# Residue replacements in a nanobody against a Thermaceae thioesterase superfamily protein

The target is a thioesterase superfamily protein from Thermaceae.

Target sequence: MSALSRFPVRYAETDQMGVVHHAAYVPWLEQGRVDWLAAQGVSYAELERSGVFFPVVGLELAYRRALRFGDTVQVETRLTGLASRRLVFVYRVFREGDAEPAATGRSVHVPQDAAGRIRRLPEALFERLKAAAERET

Starting nanobody, numbered sequentially along the chain: ELQLVESGGGLVQAGGSLTVSCAASGDVLRSYTMGWSRQAPGKERELVAEITVFGDTKYADTVKGRFTISRDNAKNTLYLQMNSLKPEDTAMYYCAARDILSLSGEYHWGQGTQVTVSG

Backbone model:
């Protein structure tokens, strides 16, 4: 299962040469995860209000082409790893209209409670995510 | 369908203690944030205690240190232990449940059990 998030590059995201700063991609990937969960009928905000958190414990980005102010960004997000204490998302970041990604990414998440203790995914959530992953194959 | 049935309410003297219970239907209780709300005559409903799927608790300031929320997942039962009761704790007490997978975040409520504190 993948989700597609779409938004313009914002002026504040660019450096003095008009090129998107490498750190600006991180919030884009976060939006991708939020949108992916929403597509599964799961609100990230409501999970956090319920004391369920998924902090990033690992993040990799590979930058292939520059993006610039004026571009429209598309982020494709997929869940590729699922275990009771581990989620792995992968991302392809495109300039709208291009066939090849401008960047690719991978993030690793560990479920935690409000005190930062590592927990197993709640069973109902795990089953929802497992069903979504199975539908993709 | 989630069903919530409260019990254990009654009349108690100020300074006394009381435990109210909520029986919940189904195994899905583990996917819900559970809580207790109360409503006194002429007042708005207030959430007094909440317990997450991981067992973390939150309390309204008016009951902190006096009330303890707990759950027994094997019995599908939520409890509220109320100590050092005051006349202002008099209210209808409602069991509350919110599905962690809900997009709306709405609570489901039981029918309520009356707690009356005299003196």
């Amino acid at each position: 299962m993948s989700a597609l998030s779409r938004f313009p590059v914002r002026y504040a995201e660019t450096d003095q040469m008009g090129v998107v700063h490498h750190a600006a991609y991180v919030p884009w990937l976060e939006q991708g995860r939020v949108d992916w969960l929403a597509a599964q009928g799961v609100s990230y905000a409501e999970l956090e209000r319920s004391g369920v958190f998924f902090p990033v414990v690992g993040l990799e980005l590979a930058y292939r082409r520059a993006l610039r102010f004026g571009d429209t960004v598309q982020v494709e997000t997929r869940l590729t790893g699922l275990a009771s204490r581990r989620l792995v998302f992968v991302y392809r970041v495109f300039r709208e209209g291009d066939a090849e990604p401008a960047a690719t990414g991978r993030s690793v998440h560990v479920p935690q409670d409000a005190a930062g203790r590592i927990r197993r995914l709640p069973e109902a959530l795990f089953e929802r995510l497992k069903a979504a992953a199975e539908r993709e194959t | 369908e989630l069903q919530l049935v409260e019990s254990g309410g009654g009349l108690v003297q100020a300074g006394g203690s009381l435990t109210v219970s909520c029986a919940a239907s189904g195994d899905v209780l583990r996917s819900y944030t559970m809580g207790w709300s109360r409503q006194a005559p002429g007042k708005e409903r207030e959430l007094v205690a909440e317990i997450t799927v991981f067992g973390d608790t939150k309390y309204a300031d008016t009951v902190k240190g006096r009330f303890t929320i707990s759950r027994d997942n094997a019995k599908n039962t939520l409890y509220l232990q109320m100590n050092s009761l005051k006349p202002e704790d008099t209210a209808m007490y409602y069991c509350a449940a919110r599905d962690i997978l809900s997009l709306s975040g709405e609570y489901h409520w039981g029918q309520g059990t009356q707690v009356t504190v005299s003196g």

Every structure and binding outcome here comes from computation, and nothing has been measured.

## 1. S102→F

The starting nanobody is the first template, and its CDR3 residue S102 only grazes target S43 and E46. Carrying S102→F, the nanobody is predicted to be a far weaker binder. The variant has no reliable docked position, so there are no new contacts to read. Possibly the loop cannot fit a bulky ring here. S102 stays.

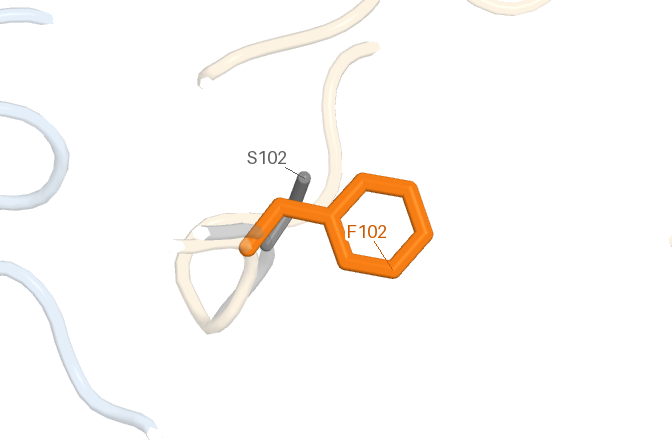
S102→F, with the old side chain in gray and the new in orange; target residues, blue in these close-ups, are too distant to appear here. Dashes in these pictures mark polar contacts in a single prediction; the discussion ignores those that don't recur across predictions.

## 2. R98→Q

In CDR3, R98 lies against target R49 and hydrogen-bonds to its backbone, although both residues are positive. Variant R98→Q is predicted to lower affinity sharply, and no convincing complex forms in the model. Arginine's reach and hydrogen bonding probably outweigh the cost of the like charge, so the template keeps it.

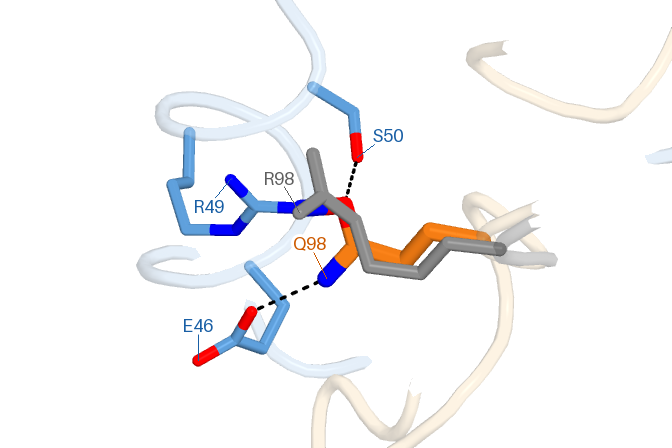
R98→Q beside target E46, R49 and S50.

## 3. S31→T

S31, in CDR1, makes marginal contact with target A124. Were the binder to take on S31→T, the expected result would be a large loss of binding. The nanobody can no longer be placed reliably on the target. Branching close to the backbone may be awkward here, but the contacts do not explain so large an effect from one methyl group. The replacement is dropped.

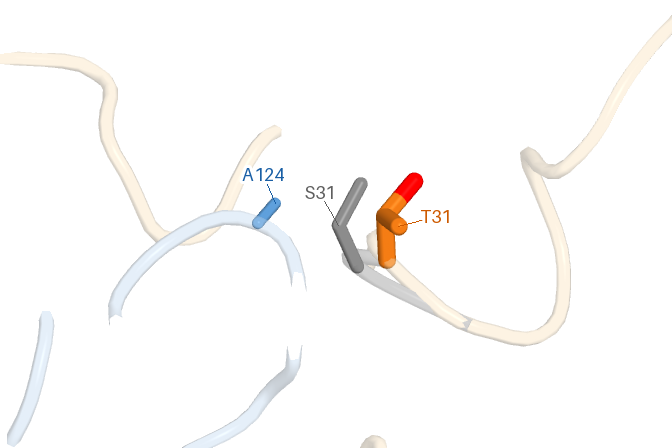
S31→T next to target A124.

## 4. T52→N

T52, in CDR2, rests against target S50. With T52→N, the nanobody is predicted to bind more strongly, and this variant becomes the template.

N52 hydrogen-bonds to the backbone of target S50. Elsewhere, binder R30 gains a salt bridge with target E123, binder F54 a backbone hydrogen bond to target R119, and binder L101 packing against target R128. Asparagine's amide reaches farther than threonine's hydroxyl, and the gains across all three loops suggest that the whole nanobody seats better.

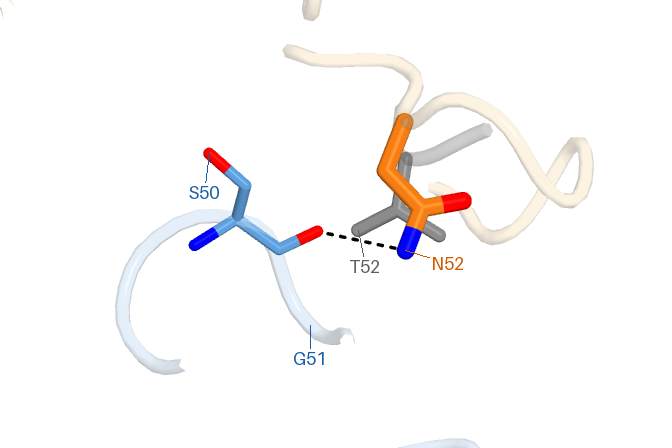
T52→N with target S50 and G51.

## 5. R30→K

R30, in CDR1, now forms a salt bridge with target E123. Variant R30→K is computed to leave affinity about the same. Lysine makes the same bridge, which suggests that either long, positive side chain can serve this glutamate. With no clear gain, the template retains R30.

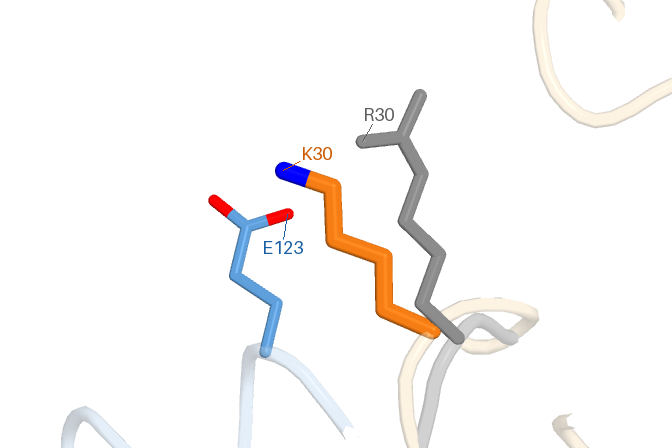
R30→K beside target E123.

## 6. E106→A

E106, in CDR3, has no persistent contact with the target. If the binder took on E106→A, no real change in binding would be expected. Alanine finds no lasting partner either, so the glutamate's charge and length seem to contribute little to the interface. E106 remains.

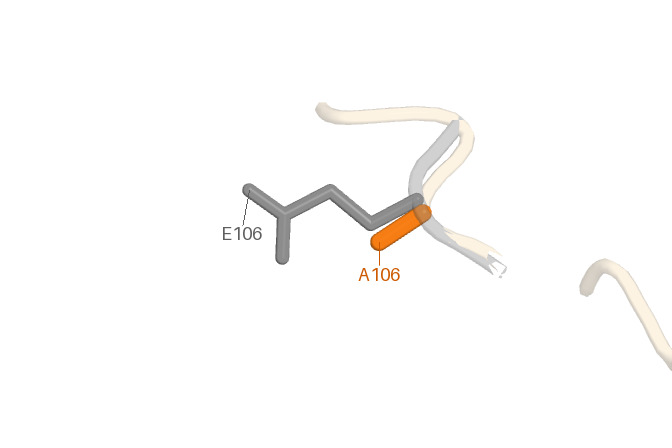
E106→A, with no target residue near enough to be drawn.

## 7. F54→Q

F54, in CDR2, nestles against target V52, D113, R119 and P122, and its backbone hydrogen-bonds to that arginine. Carrying F54→Q, the nanobody is modelled as a much weaker binder, with no dependable bound arrangement. A flexible, polar amide probably cannot replace the broad face that a ring offers to valine, proline and the flank of arginine. F54 is kept.

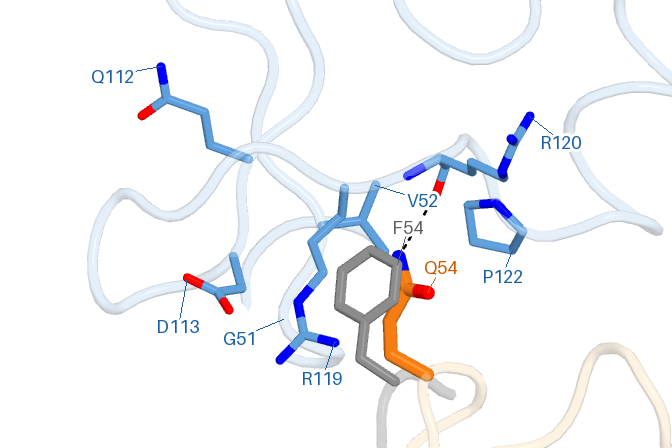
F54→Q among target residues including V52, D113, R119 and P122.

## 8. D99→H

D99 sits in CDR3 without a consistent target partner. Variant D99→H is predicted to enhance affinity, and it joins T52→N in the template.

H99 only brushes target A124. Meanwhile, binder F54 loses its backbone hydrogen bond to target R119, binder R98 a salt bridge with target E46, and binder I100 its packing against target S50. These contacts do not explain the gain. Removing the negative charge may favor a useful loop shape, but that is a guess.

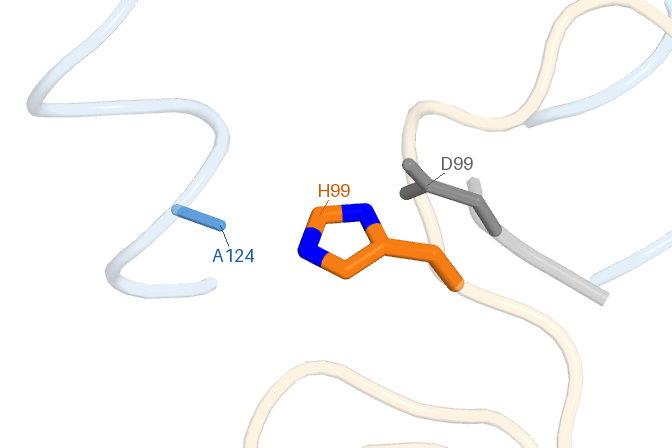
D99→H near target A124.

## 9. G105→D

G105, in CDR3, hydrogen-bonds through its backbone to target R49. Were the binder to adopt G105→D, the predicted result would be a loss of binding. Although aspartate could in principle pair with arginine, D105 holds no stable target contact, and the backbone bond is gone. Glycine probably allows a backbone geometry that aspartate disfavors. G105 stays.

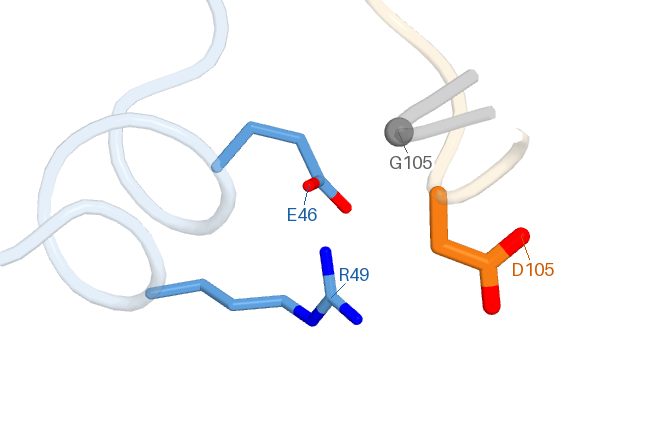
G105→D with target E46 and R49.

## 10. S31→N

Back in CDR1, S31 still only skims target A124. With S31→N, the nanobody is expected to be a stronger binder, and the replacement is carried forward.

N31 packs against target A124 and hydrogen-bonds to its backbone. Given the earlier threonine result, added bulk alone is an unlikely explanation. Asparagine seems to place a hydrogen-bonding group at a suitable distance without branching next to the binder's backbone.

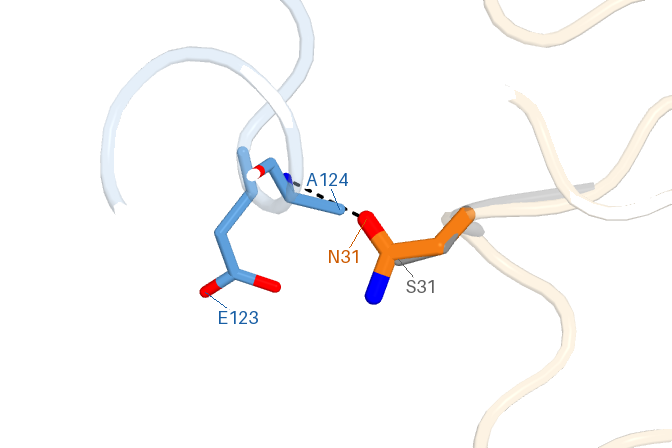
S31→N beside target E123 and A124.

## 11. L101→Y

L101, in CDR3, lies against A124, L125 and R128 on a target helix. Variant L101→Y is computed to lower affinity.

Y101 keeps those partners, adds target V42 and L47, and makes a backbone-to-backbone hydrogen bond with target S43. Binder I100 gains a similar bond with target L47, while binder R98 trades its hydrogen bond to target S50 for packing and a salt bridge with target E46. The richer contacts do not account for the loss, though the larger ring may push the loop into a strained position. The template keeps leucine.

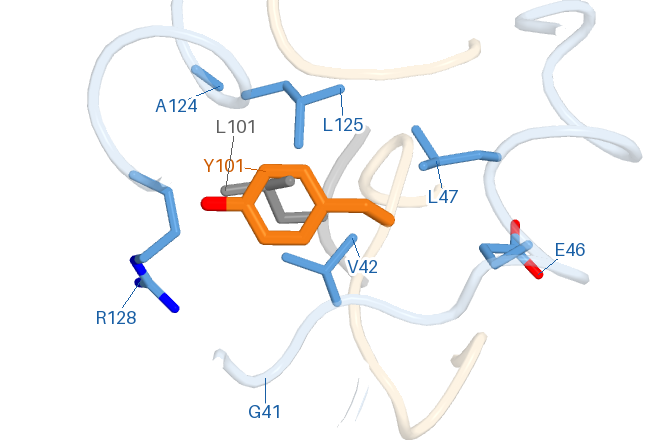
L101→Y among target residues including V42, L47, A124, L125 and R128.

## 12. T33→S

In the current template, CDR1 residue T33 makes only light contact with target S50. Giving the binder T33→S would be expected to weaken binding. S33 touches the same residue just as lightly, so the contacts offer no explanation. Threonine's methyl group may help support the surrounding loops, and T33 is retained.

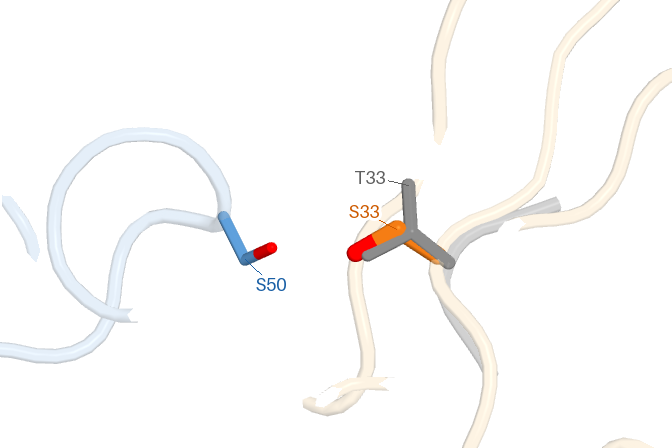
T33→S next to target S50.

## 13. F54→Y

The ring of binder F54 still sits against target V52, D113, R119 and P122. Carrying F54→Y, the nanobody is predicted to bind about as well as the template. Tyrosine preserves the packing and adds a hydrogen bond to the backbone of target R120. Taken with the glutamine variant, this points to the aromatic ring as the important feature, while the new bond may only repay the cost of taking the hydroxyl out of water. F54 stays.

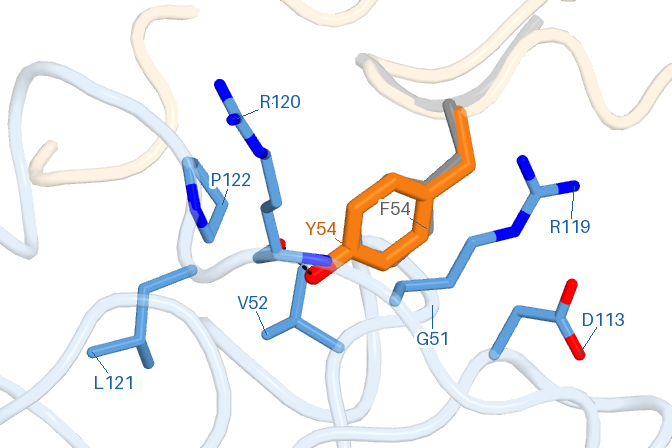
F54→Y with target residues including V52, D113, R119, R120 and P122.

## 14. L103→S

L103, in CDR3, leans on V42 and S43 in a target loop. Variant L103→S is modelled as affinity-lowering. Serine makes only glancing contact with target G41, S43 and E46, and is probably too short and polar to cover the surface that leucine buries. The template is unchanged.

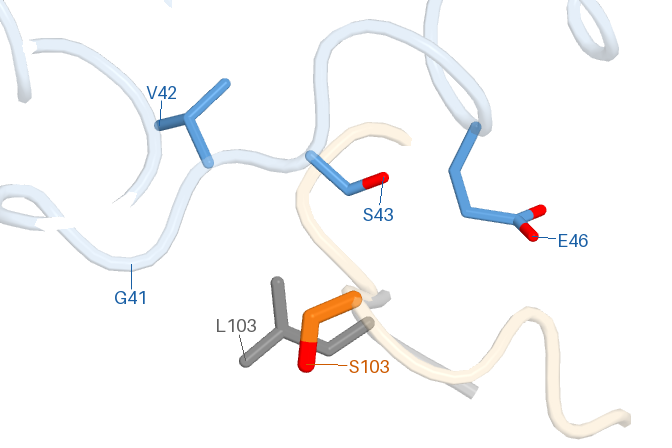
L103→S beside target G41, V42, S43 and E46.

## 15. D56→W

D56, in CDR2, forms salt bridges with target R117 and R119 while lying near the negative target D113. Were the binder to take on D56→W, the model predicts a severe loss of binding.

Tryptophan packs against target D113, A114 and A115, but the bridges disappear. Binder F54 gains contact with target G51, while binder V53 leaves target P122 and binder R98 loses its bond to target S50. Lost charge pairing is the likeliest cause, perhaps compounded by the ring's bulk. D56 is kept.

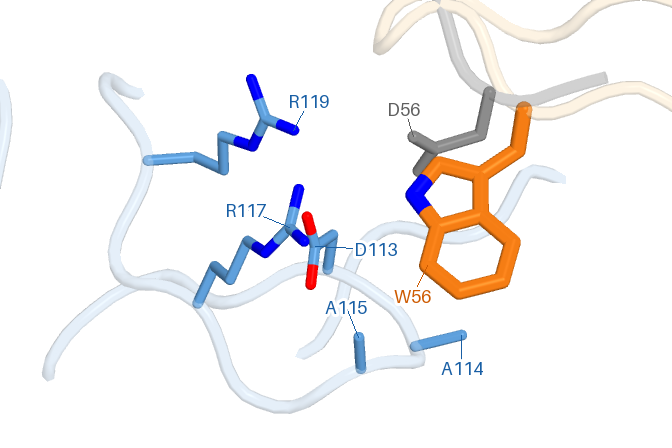
D56→W with target D113, A114, A115, R117 and R119.

## 16. N52→M

Binder N52 hydrogen-bonds to the backbone of target S50. With N52→M, predicted binding is little different from the template's.

Methionine packs against target S50 and G51. New hydrogen bonds link binder T33 to target S50 and binder D56 to the backbone of target A114, while binder V53 loses its packing with target P122 and binder R98 its bond to target S50. The asparagine's bond thus appears replaceable, and both residues may do better than threonine because they reach farther. N52 remains.

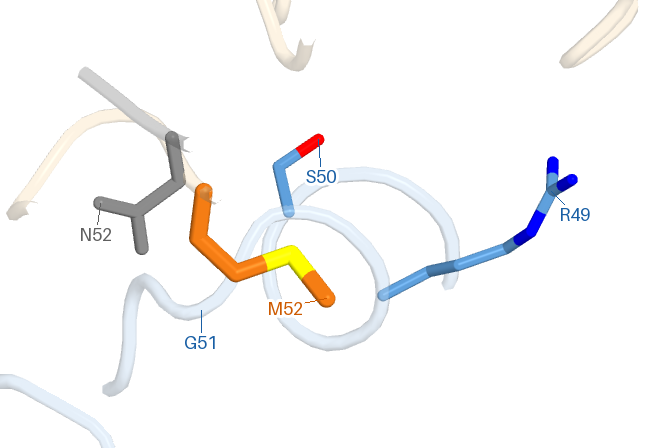
N52→M beside target R49, S50 and G51.

## 17. N31→K

Binder N31 lies against target A124 and bonds to its backbone. Variant N31→K is predicted to reduce affinity greatly. Lysine keeps the packing but loses the hydrogen bond. Serine also lacked that bond, so lysine's length or charge may carry a further cost. With threonine faring badly too, this site seems sensitive to exact shape, and N31 stays.

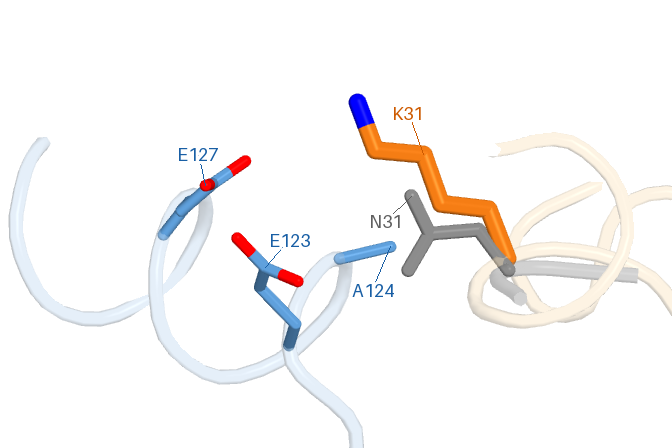
N31→K with target E123, A124 and E127.

## 18. R98→D

Binder R98 now lies along target R49, despite their like charges, and hydrogen-bonds to target S50. If the binder adopted R98→D, the expected result would be weaker binding. Aspartate complements target R49 in charge but scarcely reaches it, and the hydrogen bond is lost. As with glutamine, a shorter side chain seems unable to do arginine's job. R98 is retained.

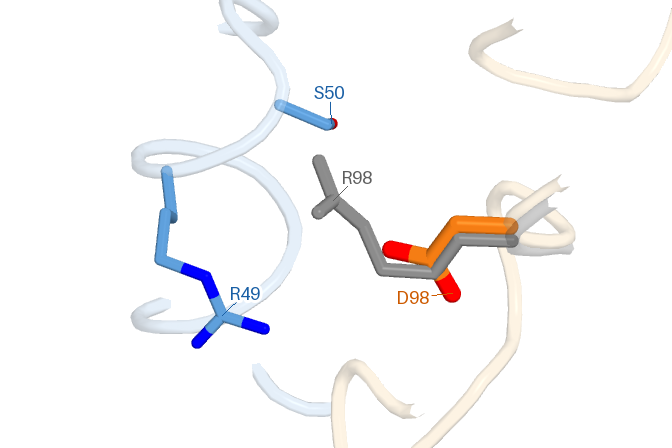
R98→D beside target R49 and S50.

## The best design and what the predictions favor

The best design carries S31→N, T52→N and D99→H. It is predicted to bind far better than the starting nanobody, although its modelled interface is only moderately certain.

Final sequence: ELQLVESGGGLVQAGGSLTVSCAASGDVLRNYTMGWSRQAPGKERELVAEINVFGDTKYADTVKGRFTISRDNAKNTLYLQMNSLKPEDTAMYYCAARHILSLSGEYHWGQGTQVTVSG

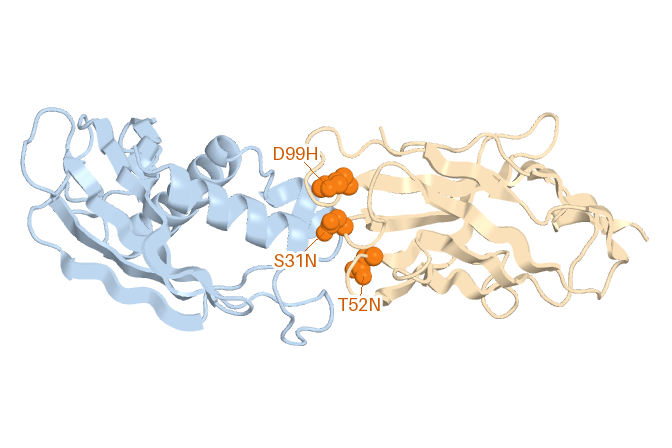
The whole final complex, with the target in pale blue, the binder in pale orange and the side chains from S31→N, T52→N and D99→H as orange spheres.

In CDR2, the predictions favor an aromatic ring at binder position 54, phenylalanine or tyrosine, against target V52, D113, R119 and P122. They also favor aspartate at 56 to pair with target R117 and R119, and asparagine or methionine at 52 beside target S50.

In CDR1, they favor arginine or lysine at 30 facing target E123, asparagine at 31 to bond with the backbone of target A124, and threonine over serine at 33.

In CDR3, they favor arginine at 98 and glycine at 105 next to target R49, leucine at 101 on the target helix bearing A124, L125 and R128, and leucine at 103 against target V42 and S43. Histidine is preferred to aspartate at binder position 99 for unclear reasons, and 106 tolerates alanine.

The binder replacements most strongly disfavored are glutamine at 54 or 98, threonine or lysine at 31, tryptophan at 56 and phenylalanine at 102. The predictions also argue against removing binder D56 or R98 merely because a like charge is nearby, or enlarging L101 merely to touch more of the target.